Fitting a helical minibinder to an ATP-dependent exoDNAse beta subunit

A surface that mixes hydrocarbon with charge poses two problems: nonpolar side chains must be covered closely, and polar groups that lose their water need new partners. The site studied here, on the ATP-dependent exoDNAse beta subunit of Frigidibacter mobilis, set aromatic and aliphatic residues beside an acidic stretch and a pair of arginines. A 92-residue minibinder addressed it with two helices.

Target sequence: MKIESIAVRNFRCFGAEWMEISLQEQVTAFVGGNGSGKTALFQALSRLFGVTRADRSVTKKDFHIAQDEEELPNGRALEIECLLGFPELDEEEDEDASAIPDFFNHMAASGPDEPLKVRMRLVARWIEDGTPDGTVEEDIRWITTLGNEL

Starting binder: GEEPSEEDRERALRRFKSLIRFLKYFLKFLKKEKKEGGISREELQIELSILYRFLEMALEEAWALYGNDPDFDAFVRDDVIALLDDMEAVVN

Structure prediction before any mutation:
């Protein structure tokens, strides 16, 4: 299983424009990387797939604050998206072929005759609630198309 | 929102069950790679974290439709809990 790309919006140092990065490294190598841009992308991956619940939890600090903003505006939404590939499944041989087509048709971004691609999007919204930390509402979903809705 | 049709519920349940079958299939692959030394513990934990996230998303969706259905509750007890135990055992 490989992470083929990650895209972020309104996340840490990344502003309102989508930032998409194609990945060619193994997940372990990327997670271990250091650097300001790599650090933010590593944190985005942790919100999707972190080992602990704390690593997967979006907090107020994750939201981008623009240079012309004095504070985080109420209702700001951040977005984190990844594309996953499954090169192992190109080998064929499935104990239950009916399971694979149903998975492809609903959760896959690719067609049934194409290599399996899975696209996931996390959306989080910061809600001002009278406390310093506010409230974060999270929603994660499958995206069943490749490309144009990034 | 709108209440889902019986066809929508049947499709969602079938989809959830096919995800469980896919996860069981992929877990067999990961067990083989671990046994043969083809995957590190760290790599295995990361891949399992992704599979846990798939399961979590699918369970939330299915639970919204079937949380009071005895057949769904039985499937969770018999198949999903067994899958979770297998996933934990693969790391250890």
């Amino acid at each position: 299983m490989k992470i083929e790309s990650i895209a972020v919006r309104n996340f840490r140092c990344f502003g309102a424009e989508w930032m998409e990065i194609s990945l060619q490294e193994q997940v372990t190598a990327f997670v271990g990387g250091n650097g300001s841009g790599k650090t933010a992308l590593f944190q985005a991956l942790s919100r999707l797939f972190g080992v602990t619940r704390a690593d997967r939890s979006v907090t107020k600090k994750d939201f981008h604050i623009a240079q012309d903003e004095e504070e985080l505006p109420n209702g700001r939404a951040l977005e984190i998206e990844c594309l996953l590939g499954f090169p192992e499944l190109d080998e064929e041989e499935d104990e239950d072929a009916s399971a694979i087509p149903d998975f492809f048709n609903h959760m896959a971004a690719s067609g049934p005759d194409e290599p399996l691609k899975v696209r996931m999007r996390l959306v989080a919204r910061w809600i001002e609630d009278g406390t310093p930390d506010g409230t974060v509402e999270e929603d994660i979903r499958w995206i069943t198309t490749l490309g144009n809705e990034l | 929102g709108e209440e889902p049709s019986e066809e929508d519920r049947e499709r969602a349940l079938r989809r959830f069950k096919s995800l469980i079958r896919f996860l069981k299939y992929f877990l067999k692959f990961l067990k083989k790679e671990k046994k043969e030394g083809g995957i590190s513990r760290e790599e295995l934990q990361i891949e399992l974290s992704i599979l846990y996230r798939f399961l979590e998303m699918a369970l939330e969706e299915a639970w919204a439709l079937y949380g009071n259905d005895p057949d769904f509750d039985a499937f969770v007890r018999d198949d999903v809990i067994a899958l979770l135990d297998d996933m934990e055992a693969v790391v250890n």

All structures and effects described here came from a structural model and remain unverified predictions. Each candidate was made from, and compared with, the best design up to that point, called the baseline.

Candidate 1. The replacement Y25R, in binder helix 1, removed a tyrosine that lay against target L89. According to the model, it likely diminished binding. The arginine only grazed target L89 and A99, so ring packing was apparently given up without a charge partner in return.

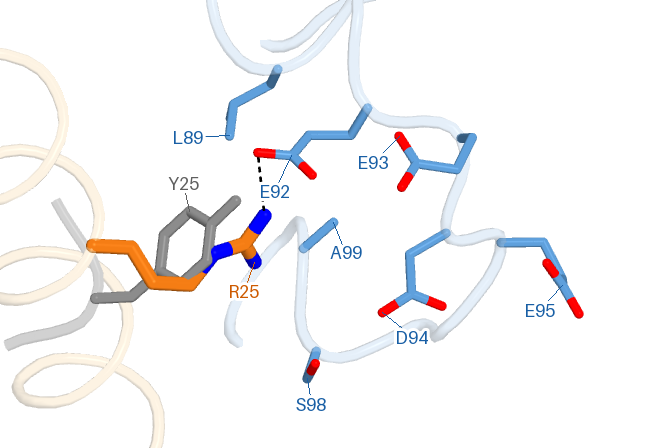
Y25R near target L89, E92 and A99, with the old side chain gray, the new one orange and target residues blue. In every panel, a dashed line is a polar contact in that particular model; the discussion ignores those that don't recur across predictions.

Candidate 2. R21E reversed the charge of a helix 1 residue that brushed target A99. The variant was predicted to associate about as readily as the baseline. Glutamate made the same glancing contact, suggesting that charge mattered little at this edge.

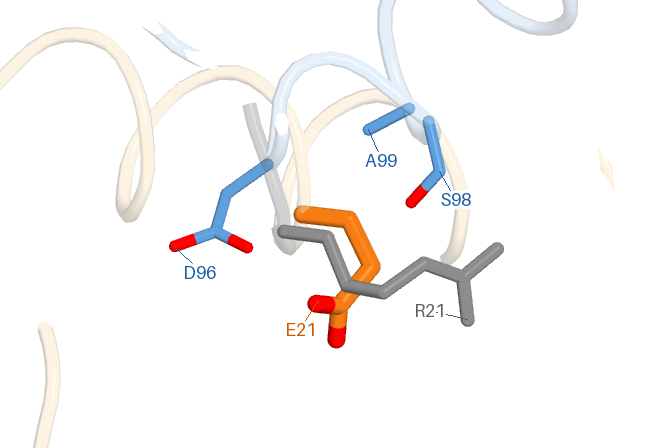
R21E beside target D96, S98 and A99.

Candidate 3. R15L accompanied Y25R in helix 1, where the arginine had rested on target H106 and M107 and the tyrosine on L89. Incorporating both reduced the predicted affinity. L15 met target D102, F103 and H106, while R25 lay against D96 and A97 without a salt bridge. Y25R alone had already cost something, so the leucine's share was unclear.

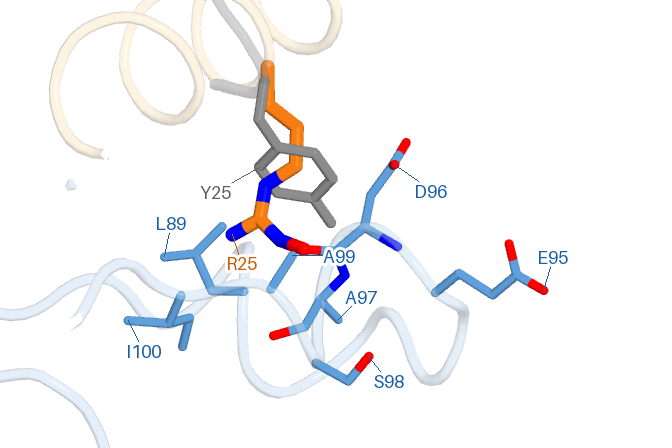
Y25R near target L89, D96 and A97.

Candidate 4. K17Q changed a helix 1 residue with no lasting contact, and E47N a helix 2 glutamate that touched target M1 near the like-charged E88. With both made, binding was likely to be comparable. Q17 stayed free and N47 hydrogen-bonded to the target M1 backbone, but relieving the repulsion brought no evident net benefit.

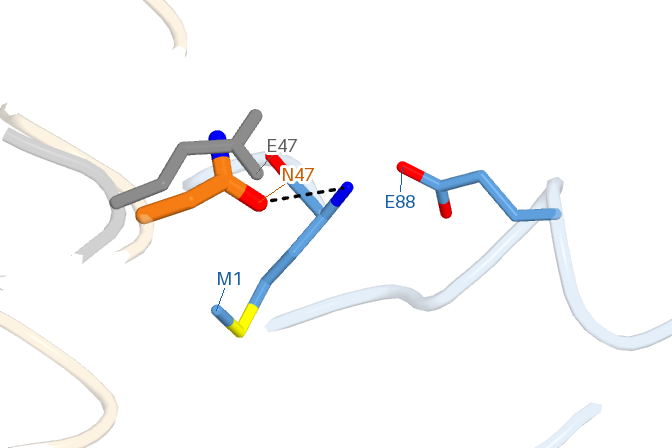
E47N with target M1 and E88.

Candidate 5. I50L moved a branch in a helix 2 side chain that sat against target M1 and F49. The model indicated greatly diminished binding and could not place the binder reliably. There were no new contacts to interpret, though such sensitivity to an isomer suggested a position with strict demands on shape.

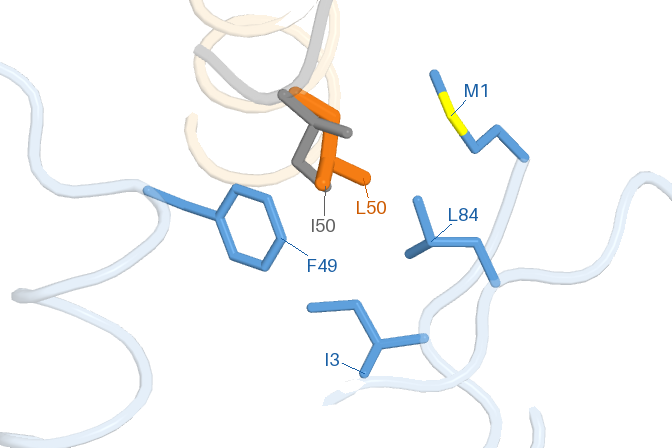
I50L with target M1, I3, F49 and L84.

Candidate 6. I46V and M57T shortened two helix 2 residues, the first touching target V27 and T28, the second M120, I140, R141 and W142. The variant was expected to associate as readily as the baseline. V46 lost steady contact, while T57 retained target I140 and W142. The surrendered packing appeared dispensable.

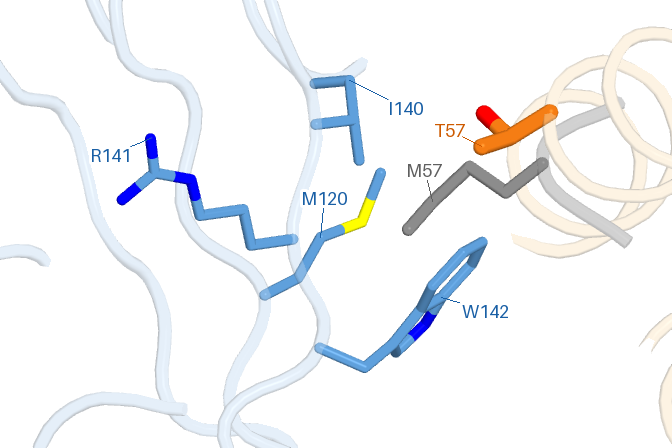
M57T with target M120, I140, R141 and W142.

Candidate 7. E47D shortened the helix 2 glutamate beside target M1 and E88. Its incorporation left the computed affinity essentially unaltered. Aspartate kept both the M1 contact and the nearby like charge, which probably explained the indifference.

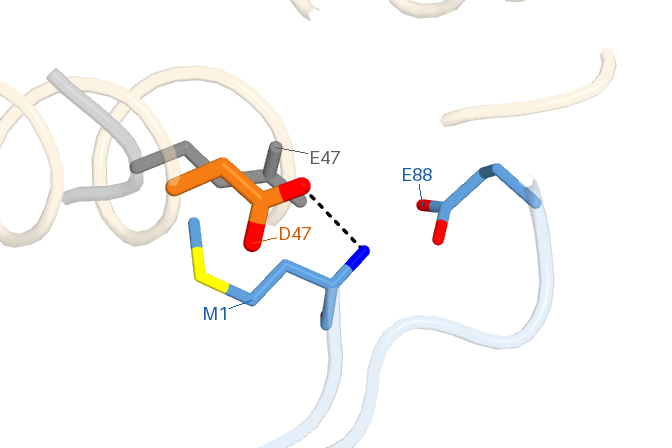
E47D with target M1 and E88.

Candidate 8. In helix 1, L19M replaced a leucine resting on target F103, and K28Y a lysine without a steady partner. Binding was likely to be much the same. The flexible methionine reached target F104, M107 and W142, while Y28 remained unengaged. One nonpolar fit seemed to have been exchanged for an equivalent one.

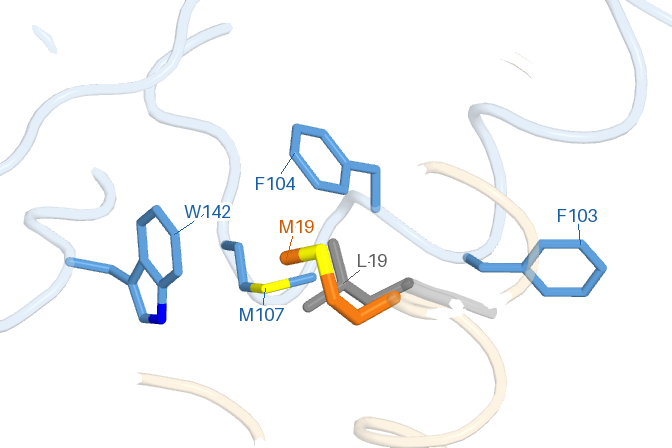
L19M with target F103, F104, M107 and W142.

Candidate 9. R11Y and F29H in helix 1 were combined with I50V in helix 2. R11 had lacked a steady partner, F29 had touched target E88, and I50 had touched M1 and F49. By the model's account, the set likely enhanced binding, and it became the baseline. Y11 skimmed target H106, H29 stayed on E88, and V50 added I3 to its contacts. Binder R15 and S18 now hydrogen-bonded to the target F103 backbone, and Y25 to that of E88. The smaller valine may have seated the helices better, but no replacement could be credited separately.

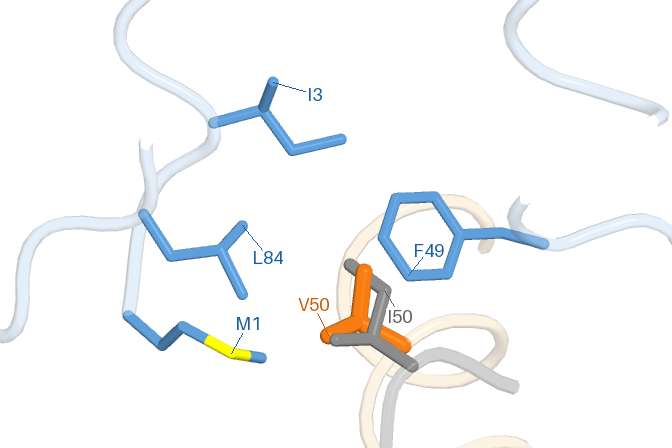
I50V with target M1, I3, F49 and L84.

Candidate 10. R15L removed the helix 1 arginine that lay on target F103 and bonded to its backbone. The variant was predicted to associate less readily than the baseline. Leucine touched only target H106, and binder Y25 lost its hold on E88. A side chain unable to donate a hydrogen bond probably anchored this end poorly.

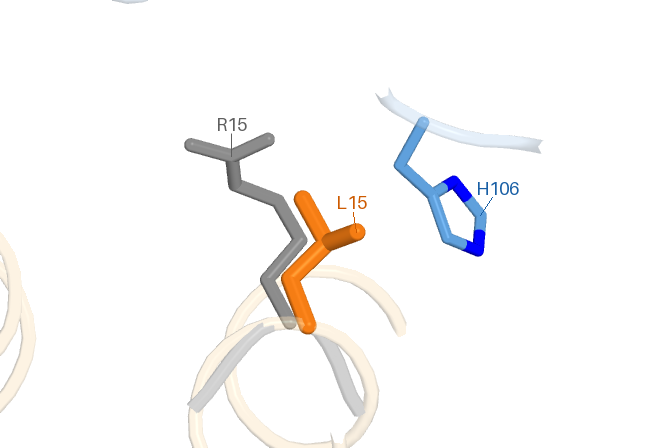
R15L near target H106, with the old binder superimposed on the new pose.

Candidate 11. Y25R replaced a tyrosine that now contacted target E88, D94 and D96, hydrogen-bonding to D94 and the E88 backbone. Incorporating it lowered the expected affinity. Arginine kept just a bond to the target A97 backbone, apparently a poor exchange despite the acidic surroundings.

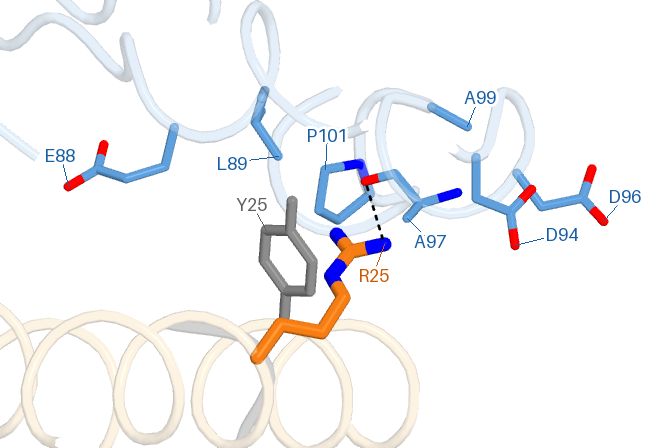
Y25R with target E88, D94, D96 and A97.

Candidate 12. R15L and S18G removed two helix 1 side chains bonded to the target F103 backbone, while M57V shortened a helix 2 residue on target M120 and W142. With all three made, binding was likely to be poorer. L15 and G18 scarcely reached F103, and V57 met target I140 and W142. The lost hydrogen bonds were a plausible cause, and glycine may also have loosened the helix.

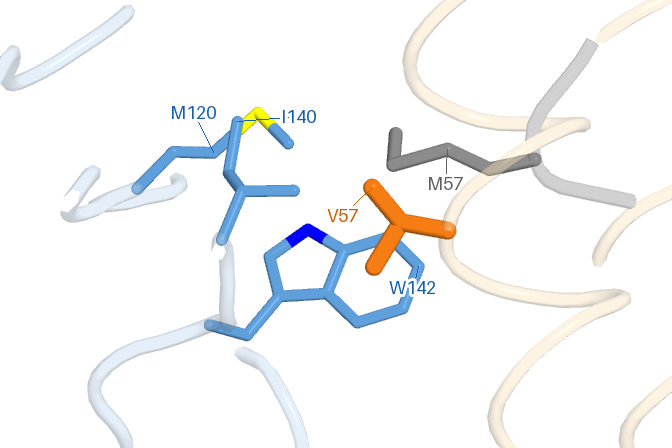
M57V with target M120, I140 and W142.

Candidate 13. R15Y altered the arginine bonded to target F103. In helix 2, E43D changed a residue without steady contact, and E56F one that formed salt bridges with target R53 and R56. The model pointed to sharply diminished binding. Y15 lay on target D102, F103 and H106 without the backbone bond, D43 grazed T28, and F56 found no partner. Losing polar anchors on both helices may have compounded the damage.

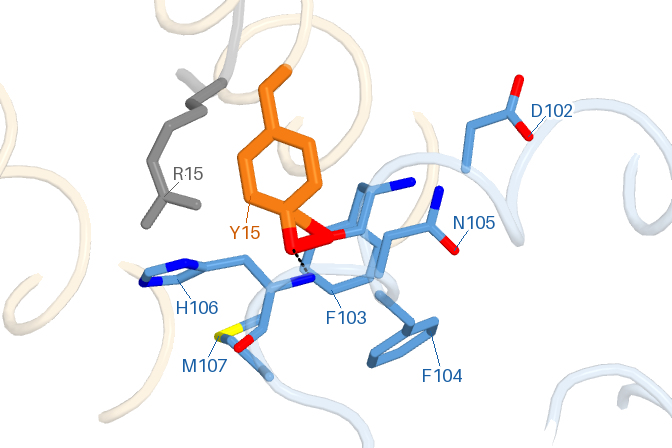
R15Y with target D102, F103 and H106.

Candidate 14. F22L and Y25R were paired in helix 1. The phenylalanine had contacted target F86, P101 and F104, and the tyrosine E88, D94 and D96. This variant was predicted to associate more readily and became the baseline. L22 fitted against target L89, P101 and F104. R25 touched L89, bonded to the E88 backbone and formed a salt bridge with E92. Since Y25R alone had fared worse on the same baseline, the smaller neighbor probably let arginine reach these partners. F22L was not tested alone.

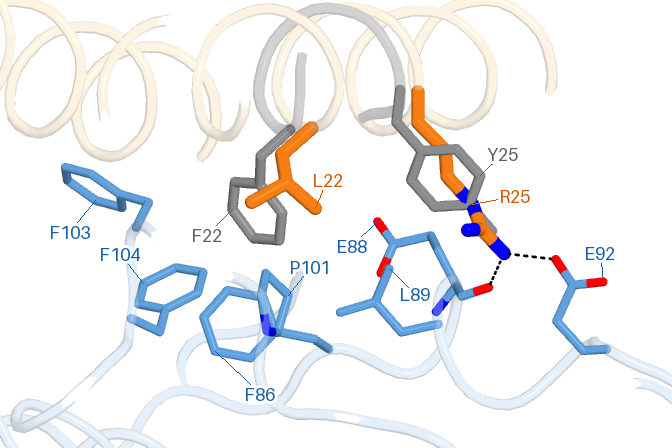
Y25R and F22L with target E88, L89, E92, P101 and F104.

Candidate 15. E61Q neutralized a glutamate in helix 2 that had no persistent target contact. Incorporating it reduced the modelled affinity. Glutamine was equally unengaged, although binder S18 lost its bond to target F103, and binder E47 its salt bridge with target K2. The local contacts did not explain the result.

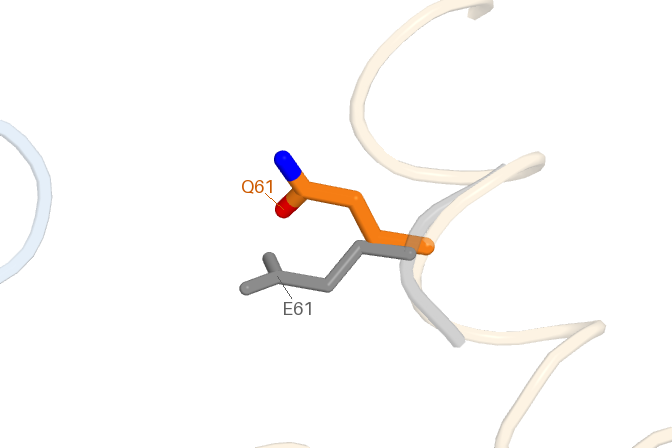
E61Q, with no target residue near enough to be drawn.

Candidate 16. In helix 2, V50I enlarged the valine lying against target M1, I3 and F49, and Y52R replaced a tyrosine with no steady contact. With these made, binding was likely to be far poorer. I50 kept the same neighbors and R52 found none, but binder R25 lost its contacts with target L89 and the E88 backbone. Extra bulk at position 50 may have shifted the binder, though Y52R could also have been responsible.

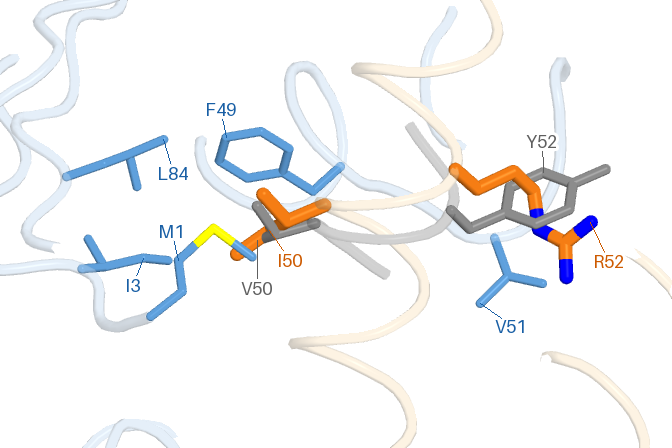
V50I and Y52R, with target M1, I3, F49 and L84.

Candidate 17. F26S removed a helix 1 ring that rested on target F86, E88 and L89. According to the model, it likely enhanced binding, and it was carried into the baseline. Serine hydrogen-bonded to target E88 and the M1 backbone, while binder L22 gained contact with target F86, and L19 with F104. A small hydroxyl apparently suited this polar margin and let the neighboring leucines settle in.

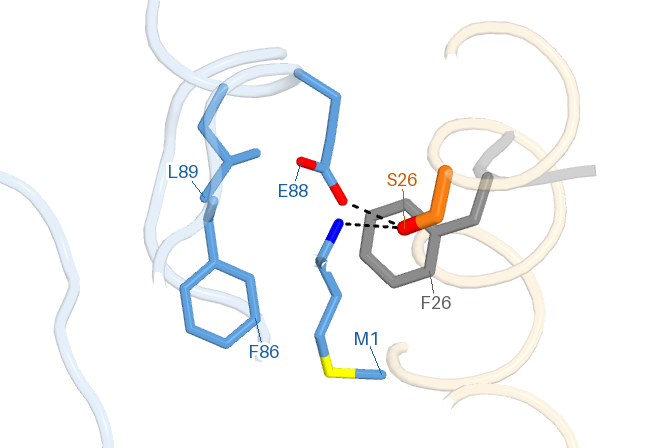
F26S with target M1, F86, E88 and L89.

Candidate 18. R15L replaced the arginine that now lay against target D102 and F103 and bonded to the F103 backbone. The variant was predicted to associate far less readily. Leucine kept the packing but not the bond, and binder S18 and R25 lost their bonds to the target F103 and A97 backbones. The arginine therefore seemed to support a wider polar network.

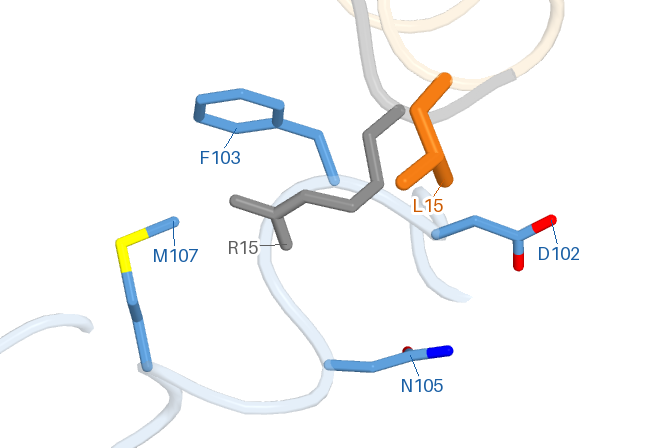
R15L with target D102, F103, N105 and M107.

The best design was candidate 17, which carried R11Y, F22L, Y25R, F26S, F29H and I50V. It was predicted to bind far better than the starting binder, with a confidently modelled interface.

Final binder: GEEPSEEDREYALRRFKSLIRLLKRSLKHLKKEKKEGGISREELQIELSVLYRFLEMALEEAWALYGNDPDFDAFVRDDVIALLDDMEAVVN

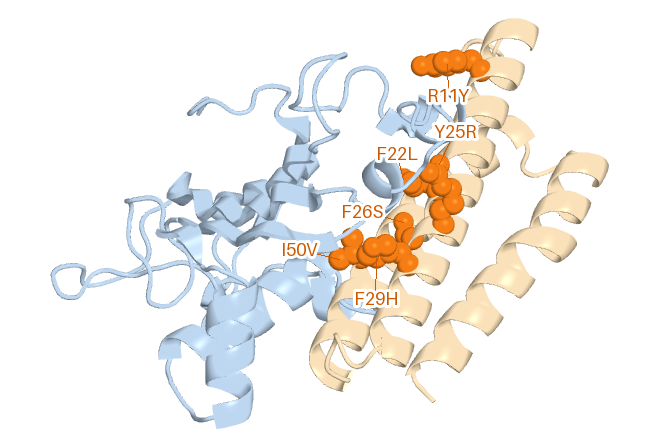
The final complex, with the target pale blue, the binder pale orange and side chains differing from the start as orange spheres.

For this target, the predictions favored a closely fitted nonpolar center. Binder L19 and L22 covered the patch around target F103 and F104, and a small branched V50 sat against target M1, I3 and F49. Binder F54, never varied, spanned target M1, L84, F103, F104, M120 and W142.

Around that center, they favored polar side chains with definite partners. Binder R15 and S18 bonded to the target F103 backbone, a small S26 to M1 and E88, and H29 to E91. Binder R25 paired with target E92, but appeared in an improved design only alongside L22. Acidic binder residues 33, 56 and 60 met target K2, R56 and R53, respectively. Positions 21, 46, 47 and 57 tolerated the changes tried.

The predictions argued against leucine at binder position 15, leucine at 50, a return to the ring at 26, and neutralizing E61. More tentatively, since these changes came with others, they discouraged restoring isoleucine at 50 or removing the polar groups at 18 and 56.